The target was the UPF0235 protein Pla100_00900 from Pirellulaceae.

Target sequence: MSDVSFLSSYGPDAVLKVHATPGAKRESVGGVHDGALRVCVTAPADKGRANEAIIKAIAKSLCLKPRQIELTSGLTSRRKAFRIVDAPSDLSERLSQLLNPKP

Starting nanobody binder, numbered sequentially along the chain: QVQLVESGGGLVQAGGSLRLSCAASGFLFNVVYWAWYRQAPGKEREWVAAISVKTGTTRYADSVKGRFTISRDNAKNTVYLQMNSLKPEDTAVYYCNVQRNTDDFDPEQYWGQGTQVTVSA

A model of the two together, with the target as the first chain:
């Protein structure tokens, strides 16, 4: 059940829907919340710092470069969308593996 | 009401050039990308080129790199596609596309009606 409905293709790019939790106790990327990838970062809800931390966490978890990831929606919202510039062809598979860890 | 109107299409011999234009009418805010797509008969629409509004960075499909140039007029809501060294396989309807940020979680897209480019051998 690797439904990645929160990842969409846009030409050579993809758009990733995220539900963000700033100020969390630990950084984590994984799970699905309200139709979006759950991302927790320890950075405070200062919109500049939290968004930067979210980008870095996504990049690390999906083996992307941070500069590939741009916020496109939700500057001050927990419900955010990120464009992944020049998305690798196996991005959906990487995301499915992240979401489907061994029990 | 946003409308994208393409122009500049036509018939050209292989090796020739055409310049497409796309003008936006109406209020268009928070644009992140302008892009060109094309659709040949019997094929799916494919991405051709894009330009980032914020950075001006241009990107191209491999099939058109070195032959096509996308550009934007900063003073107008207009983008261009300069197409050089045209080949018969470039024959398609060319569509202008705009992508904008929204607060609604999903980016919005706007499409033009298309302009025909026909490249004869």
């Amino acid at each position: 059940m690797s439904d990645v409905s929160f990842l969409s293709s846009y030409g050579p790019d993809a758009v990733l829907k995220v539900h963000a939790t700033p100020g969390a106790k630990r950084e984590s990327v994984g799970g699905v919340h309200d139709g979006a990838l759950r991302v927790c970062v320890t950075a405070p809800a200062d919109k500049g710092r939290a968004n930067e931390a979210i980008i870095k966490a996504i990049a690390k978890s999906l083996c992307l470069k941070p500069r590939q990831i741009e916020l496109t929606s939700g500057l001050t919202s927990r419900r955010k969308a990120f464009r992944i510039v020049d998305a690798p062809s196996d991005l959906s598979e990487r995301l499915s593996q992240l979401l489907n860890p061994k029990p | 009401q946003v409308q994208l109107v393409e122009s500049g299409g036509g018939l050209v011999q292989a090796g020739g050039s055409l310049r497409l234009s796309c003008a936006a009418s109406g209020f268009l805010f928070n644009v992140v990308y302008w892009a060109w797509y094309r659709q040949a008969p019997g094929k799916e629409r494919e991405w051709v080129a894009a330009i980032s509004v914020k950075t001006g960075t241009t990107r191209y499909a491999d099939s058109v790199k070195g032959r096509f140039t996308i550009s934007r007029d900063n003073a107008k809501n207009t983008v261009y596609l300069q197409m050089n060294s045209l080949k018969p396989e470039d024959t398609a309807v060319y569509y202008c596309n705009v992508q904008r940020n929204t607060d609604d979680f999903d980016p919005e897209q706007y499409w033009g009606q298309g302009t025909q480019v026909t490249v004869s051998a």

All structures and effects described here were predicted by computation and assessed at the binding interface, not measured.

Trial 1 made the edit N101H in the binder's CDR3, where N101 lay against target strand residue T72 and hydrogen-bonded to its backbone. Compared with the starting design, N101H was predicted to preserve affinity. The histidine reached along target residues T72 to L75, bonding to the backbone of G74 and L75, and binder D104 and F105 gained backbone bonds. These additions brought no net benefit, and the starting design was kept.

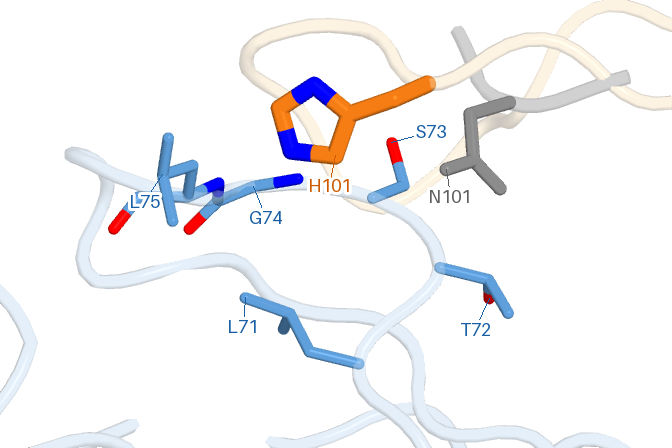
N101H beside target residues L71 to L75, with the old side chain in gray, the new one in orange and the target's residues in blue. Here and below, any dashes link polar atoms that lie close in one sampled model; the text counts only contacts that most of the models share.

Trial 2 combined Y33G in CDR1 with Q99D, F105Q and Q109L in CDR3. Y33 had hydrogen-bonded to target E70 and rested on R83, Q99 had bonded to R83, F105 had covered target K17, A36, R79 and K80, and Q109 had touched target Y10. Introduced together, the edits were a predicted setback for binding and were dropped. The variant could not be placed reliably on the target. Losing two aromatic rings was a plausible cause, although no edit was isolated.

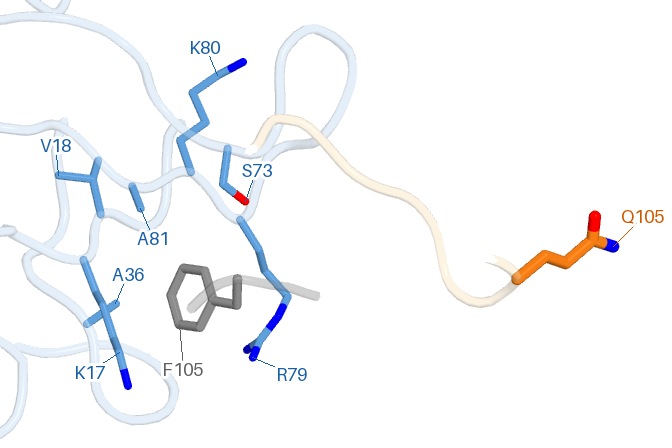
F105Q, laid onto the earlier design's pose, with target K17, A36, R79 and K80.

Trial 3 made N101D, again replacing the asparagine that bonded to the backbone of target T72. Against the target, this variant was predicted to perform far better, and it became the best design so far. D101 hydrogen-bonded to target S73 and the backbone of G74 and L75, while binder D103 gained backbone partners in target L75 and T76. A carboxylate accepts hydrogen bonds well and may have secured CDR3 where this target strand turns into a loop.

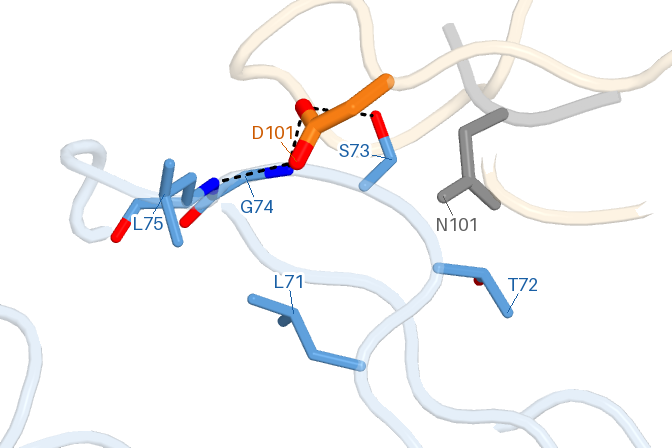
N101D with target residues L71 to L75.

Trial 4 combined K54I in CDR2 with D101H, F105W and P107L in CDR3. K54 had no steady contact, D101 had bonded to target S73 through L75, F105 had covered target K17, A36, R79 and K80, and P107 had touched target S73. The set was expected to strengthen the complex, and all four edits were carried forward. I54 and H101 met target T72, the histidine with a hydrogen bond. W105 occupied the phenylalanine's site, and L107 reached target Y10. Added nonpolar contact may have helped, but the credit could not be divided.

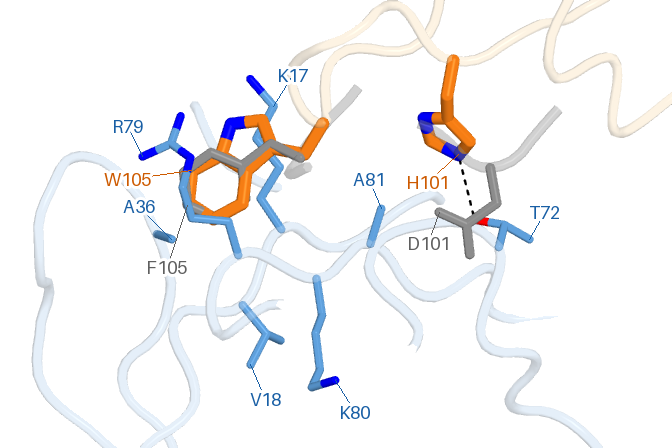
F105W and D101H with target K17, A36, T72, R79 and K80.

Trial 5 made T55S at a CDR2 position with no steady target contact. Compared with the best design so far, T55S was predicted to enhance affinity, and it was retained. The serine only grazed target E70, but binder V32 regained contact with target T72, and binder D104 bonded to target S73 and S77. The benefit was probably indirect, with removal of a methyl group letting the loops settle differently.

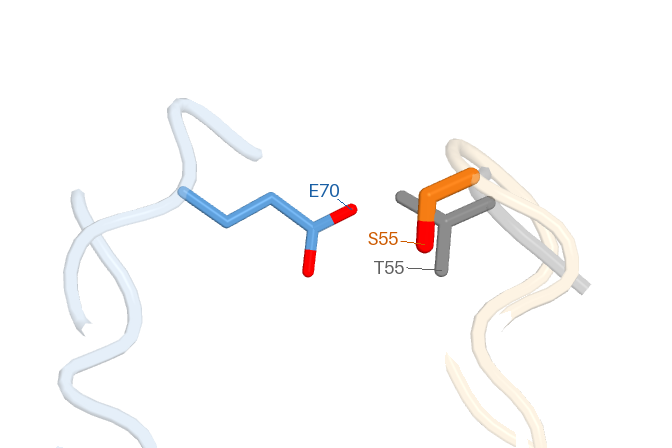
T55S with target E70.

Trial 6 combined S52I and R59F in CDR2 with H101F and L107S. S52 had hydrogen-bonded to target E70, R59 had formed salt bridges with target D13 and D86, H101 had bonded to target T72, and L107 had rested on target Y10. In this binder, the edits were a large predicted setback and were discarded. No dependable binding arrangement emerged. Nonpolar side chains could not replace the bonds to the target's acidic residues, which probably contributed.

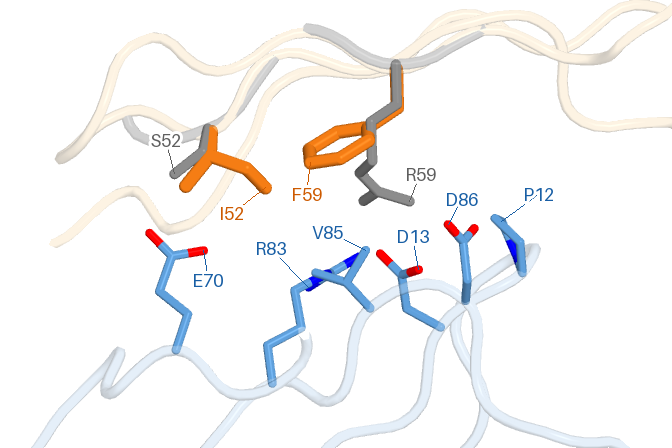
R59F and S52I, laid onto the earlier design's pose, with target D13, E70, R83 and D86.

Trial 7 made H101N, exchanging the histidine that touched target T72 and S73 for the original asparagine. The variant was predicted to perform far worse than the best design so far and was not kept. N101 bonded to the T72 backbone, but binder V32 lost target T72, and binder D104 lost its bonds to target S73 and S77. Because the two residues had been equivalent in trial 1, histidine's advantage apparently depended on the edits adopted since.

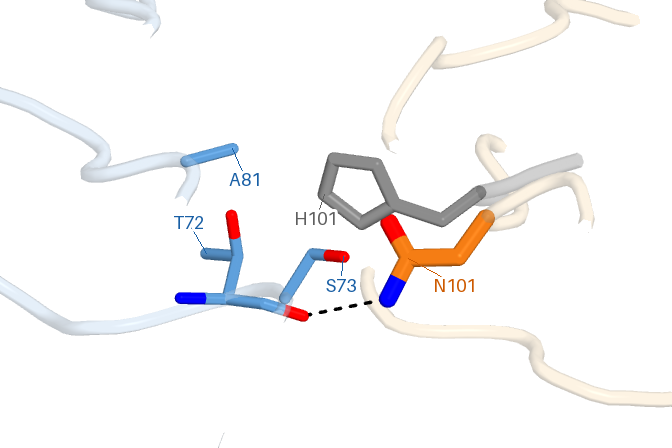
H101N with target T72, S73 and A81.

Trial 8 made T57R at a CDR2 position that lacked any steady contact. The edit was expected to leave the strength of the complex about unchanged, and T57 stayed. The arginine came near target R67, a like charge, and formed no salt bridge. Its flexibility may have limited the repulsion.

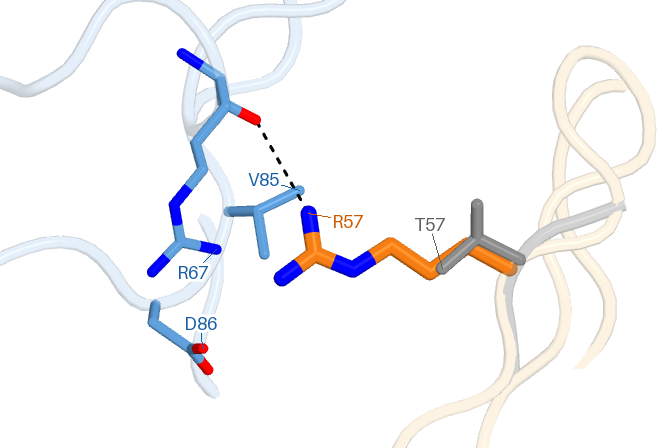
T57R with target R67, V85 and D86.

Trial 9 combined V32Y and Y33V in CDR1 with S52A and Q99M. V32 had touched target T72, Y33 and S52 had both bonded to target E70, and Q99 had bonded to target R83. Relative to the best design so far, the set was predicted to reduce affinity sharply, and it was rejected. The variant's position on the target was uncertain. The likely problem was the joint removal of polar groups serving E70 and R83.

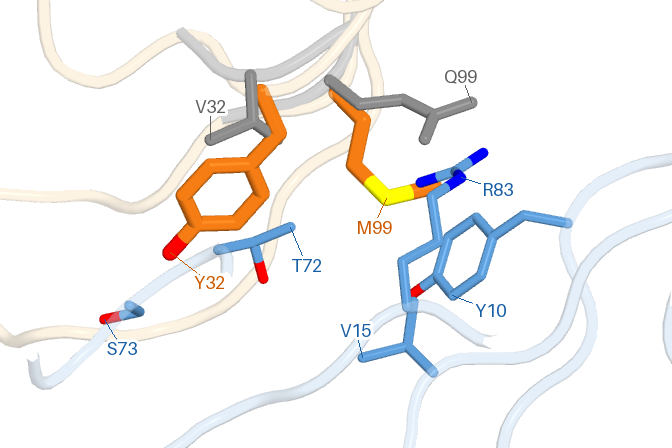
Q99M and V32Y, laid onto the earlier design's pose, with target Y10, T72 and R83.

Trial 10 combined Y33H, S55Y, H101F and L107I. Y33 had bonded to target E70, S55 had grazed it, H101 had bonded to target T72, and L107 had touched target Y10. Together the edits were a predicted setback for binding and were not adopted. Binder H33 stayed against target R83 but lost E70, Y55 brushed target L71 and L75, F101 lay on target S73 and A81, and I107 added target V15. The salt bridge from binder R59 to target D86 also disappeared, so nonpolar gains seemed not to offset polar losses.

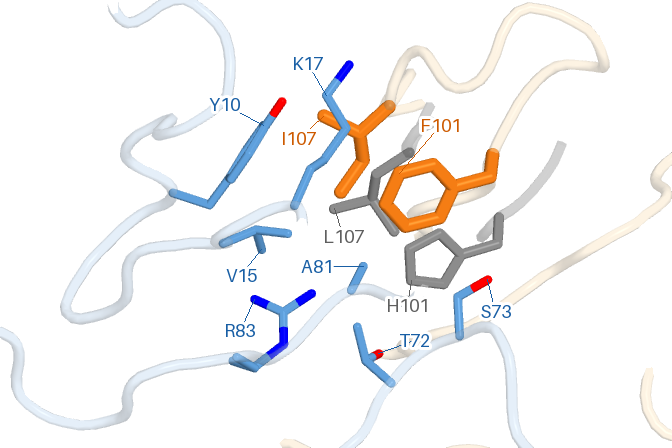
H101F and L107I with target Y10, V15, T72, S73 and A81.

Trial 11 made D103N in CDR3, where D103 bonded to target S73 through its own backbone. The variant was predicted to perform on par with the best design so far, which was kept. N103 made the same bond, suggesting that the charge here mattered little.

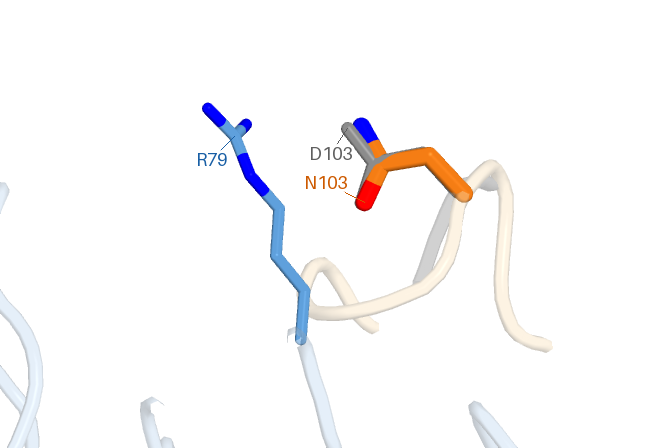
D103N with target R79.

Trial 12 made F29S at a CDR1 position without steady target contact. This edit was expected to leave the complex about as strong as before and was not carried forward. The serine also stayed clear of the target, which probably explained the tolerance.

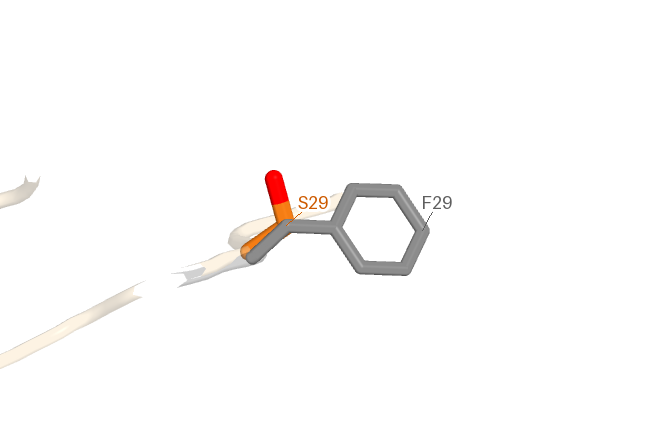
F29S, with no target residue close enough to be drawn.

Trial 13 made W105Y. In the best design so far, W105 spanned target K17, V18, H19, D34, A36, R79 and K80 and hydrogen-bonded to the backbone of V18 and K80. W105Y was predicted to reduce affinity, so tryptophan stayed. The tyrosine kept only K17, R79 and K80, and binder D104 lost target S77 and R79. The larger indole, with its NH donor, apparently fitted better among these long basic side chains.

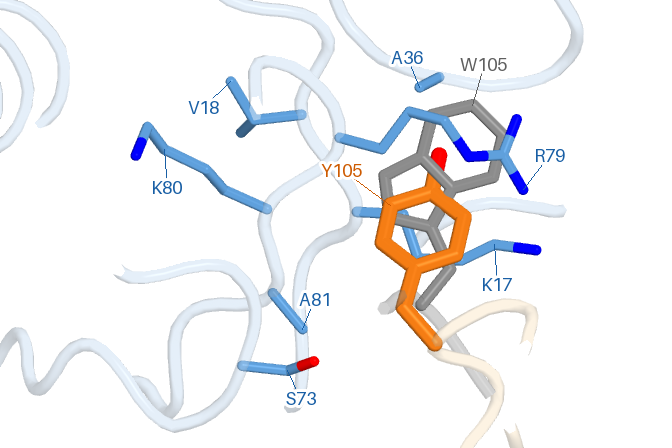
W105Y with target K17, V18, A36, R79 and K80.

Trial 14 made L107Q, replacing the leucine that rested on target Y10. Introduced into this binder, the edit was a predicted setback and was dropped. The glutamine touched target Y10 and V15, while binder V32 lost target T72. A polar amide probably suited this largely nonpolar strand surface less well than leucine.

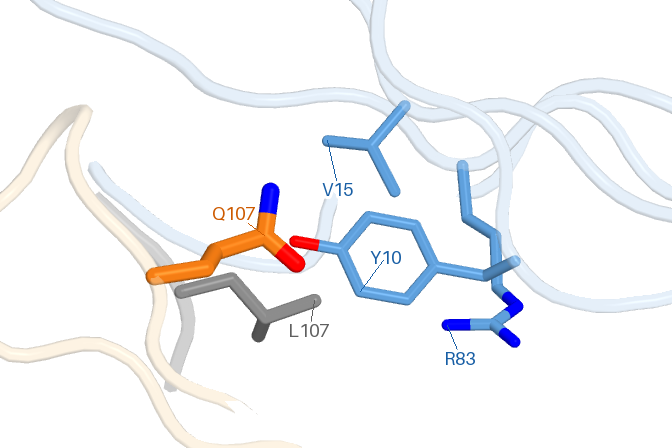
L107Q with target Y10, V15 and R83.

Trial 15 made D104P in CDR3. D104 had bonded to target S73 through its backbone, hydrogen-bonded to target loop residue S77 and lain against target R79. The variant was predicted to match the best design so far and did not replace it. Proline kept S73 and R79 but lost S77, while binder D103 gained a salt bridge to R79. The S77 bond thus appeared dispensable, or was compensated.

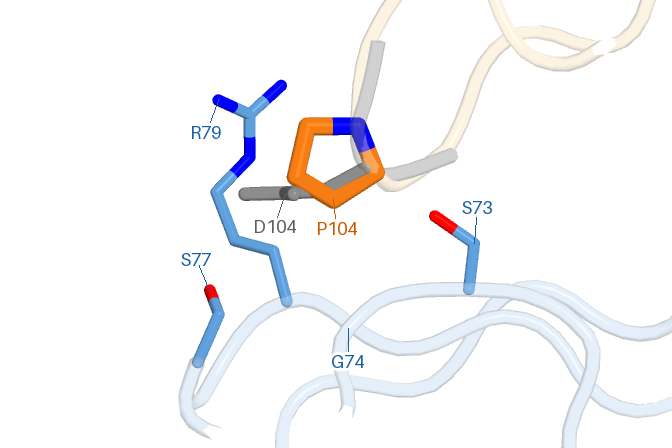
D104P with target S73, G74, S77 and R79.

Trial 16 combined Q99W, D103E, D104A and Q109I, all in CDR3. Q99 had bonded to target R83 and, like Q109, touched target Y10, while D103 and D104 had made backbone bonds to target S73. The set was expected to weaken the complex greatly and was discarded. No trustworthy placement was obtained. Crowding by tryptophan near Y10 and R83 was one possible cause, but it was not tested alone.

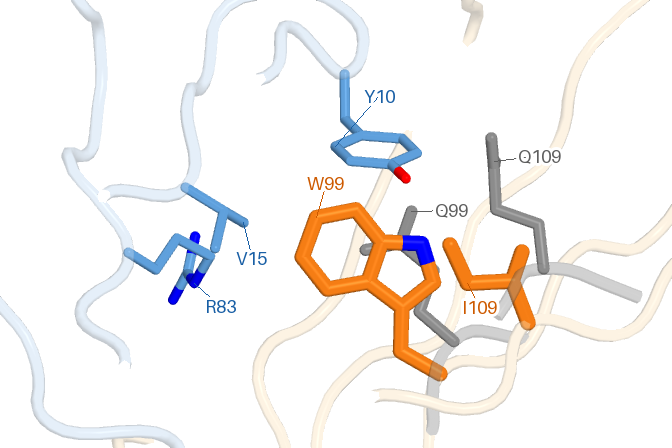
Q99W and Q109I with target Y10, V15 and R83.

Trial 17 combined H101L, D104Q, W105L and Q109L. H101 had bonded to target T72, D104 to target S73 and S77, and W105 to the target backbone within its broad site, while Q109 had touched target Y10. Compared with the best design so far, the edits were predicted to reduce affinity markedly, and none was kept. L101 and Q104 made only glancing contact, L105 retained just target K17, R79 and K80, and L109 had no steady partner. CDR3 seemed to have lost both hydrogen bonds and fit.

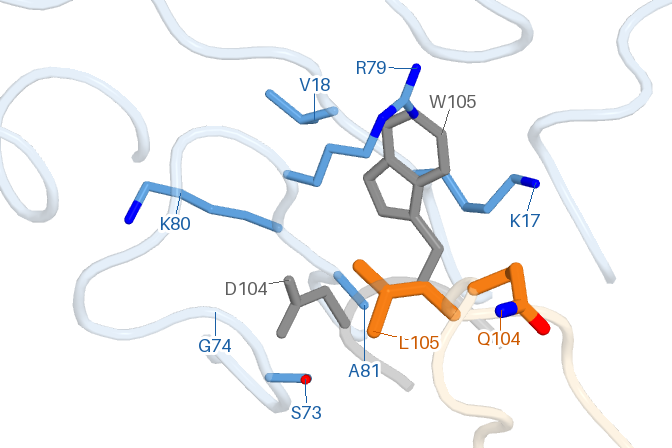
W105L and D104Q with target K17, V18, S73, R79 and K80.

Trial 18 made Y33S, replacing the tyrosine that bonded to target E70 and lay against target R83. On its own, the edit was a large predicted setback and was rejected. The binder could no longer be positioned with confidence. Serine has a hydroxyl but lacks the ring and the reach, so it probably could serve neither target residue.

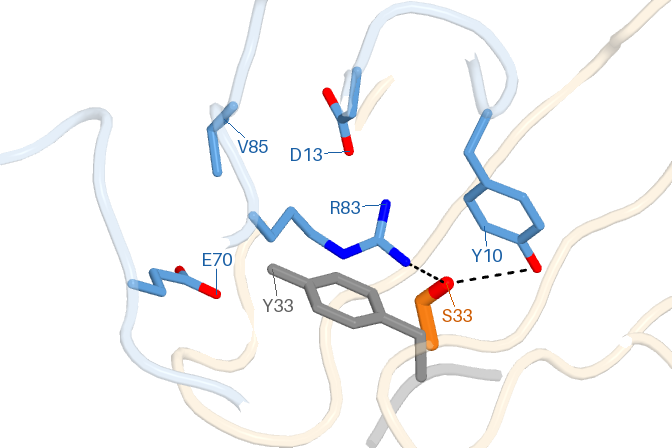
Y33S with target Y10, D13, E70, R83 and V85.

Trial 19 made D104W, replacing the aspartate that contacted target S73, S77 and R79. The variant was predicted to perform worse than the best design so far and was set aside. W104 kept S73 and R79, but binder W105 lost target H19, D34 and its bond to the V18 backbone. Since proline had also given up S77 without penalty, the likelier cause was bulk disturbing W105.

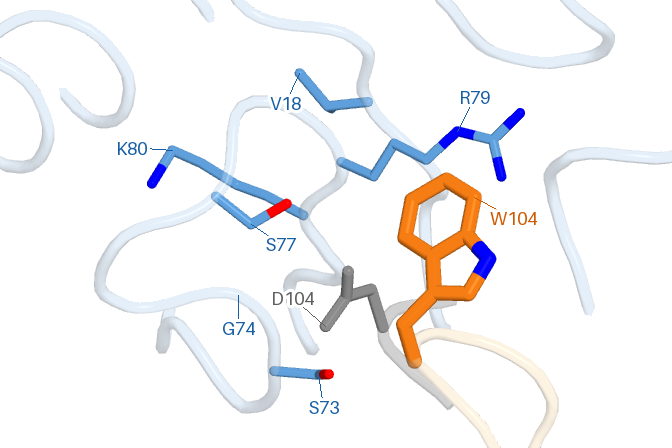
D104W with target V18, S73, S77, R79 and K80.

The best design overall came from trial 5. It carried K54I, T55S, N101H, F105W and P107L, had a confidently modelled interface and was predicted to bind far better than the starting design.

Final sequence: QVQLVESGGGLVQAGGSLRLSCAASGFLFNVVYWAWYRQAPGKEREWVAAISVISGTTRYADSVKGRFTISRDNAKNTVYLQMNSLKPEDTAVYYCNVQRHTDDWDLEQYWGQGTQVTVSA

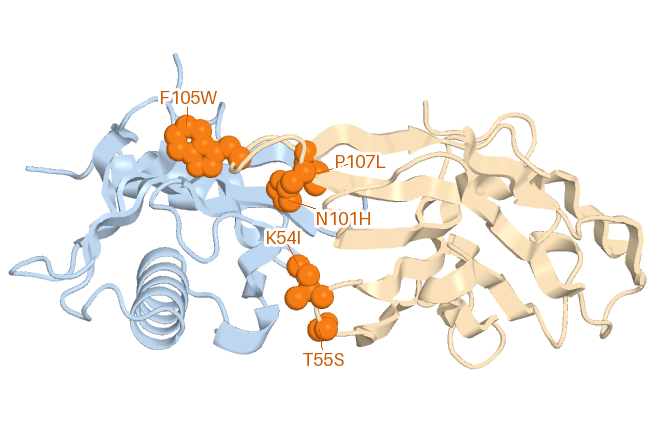
The whole final complex, with the target in pale blue, the binder in pale orange and the side chains that differ from the start as orange spheres.

The predictions favored a binder anchored on the target's strands by two aromatic residues: tyrosine at position 33, engaging target E70 and R83, and tryptophan at 105, filling the site around target K17, R79 and K80. At 101 they favored a hydrogen-bonding side chain beside target T72 and S73. Aspartate beat asparagine there in the starting design, and histidine did so in the final one. Leucine at 107 suited target Y10 better than glutamine, and serine was preferred to threonine at 55.

The favored design also kept polar partners for the target's charges, with binder S52 facing E70, R59 facing D13 and D86, Q99 facing R83 and D106 facing K17. Binder framework residues Y37 and W47 met target G11 and P12. None of these binder residues was changed alone, so their individual importance remained uncertain. Positions 29, 57 and 103 tolerated the single edits tried, and 104 accepted proline. The predictions argued against shrinking the aromatic residues at 33 or 105, placing a bulky side chain at 104, and removing several polar contacts at once.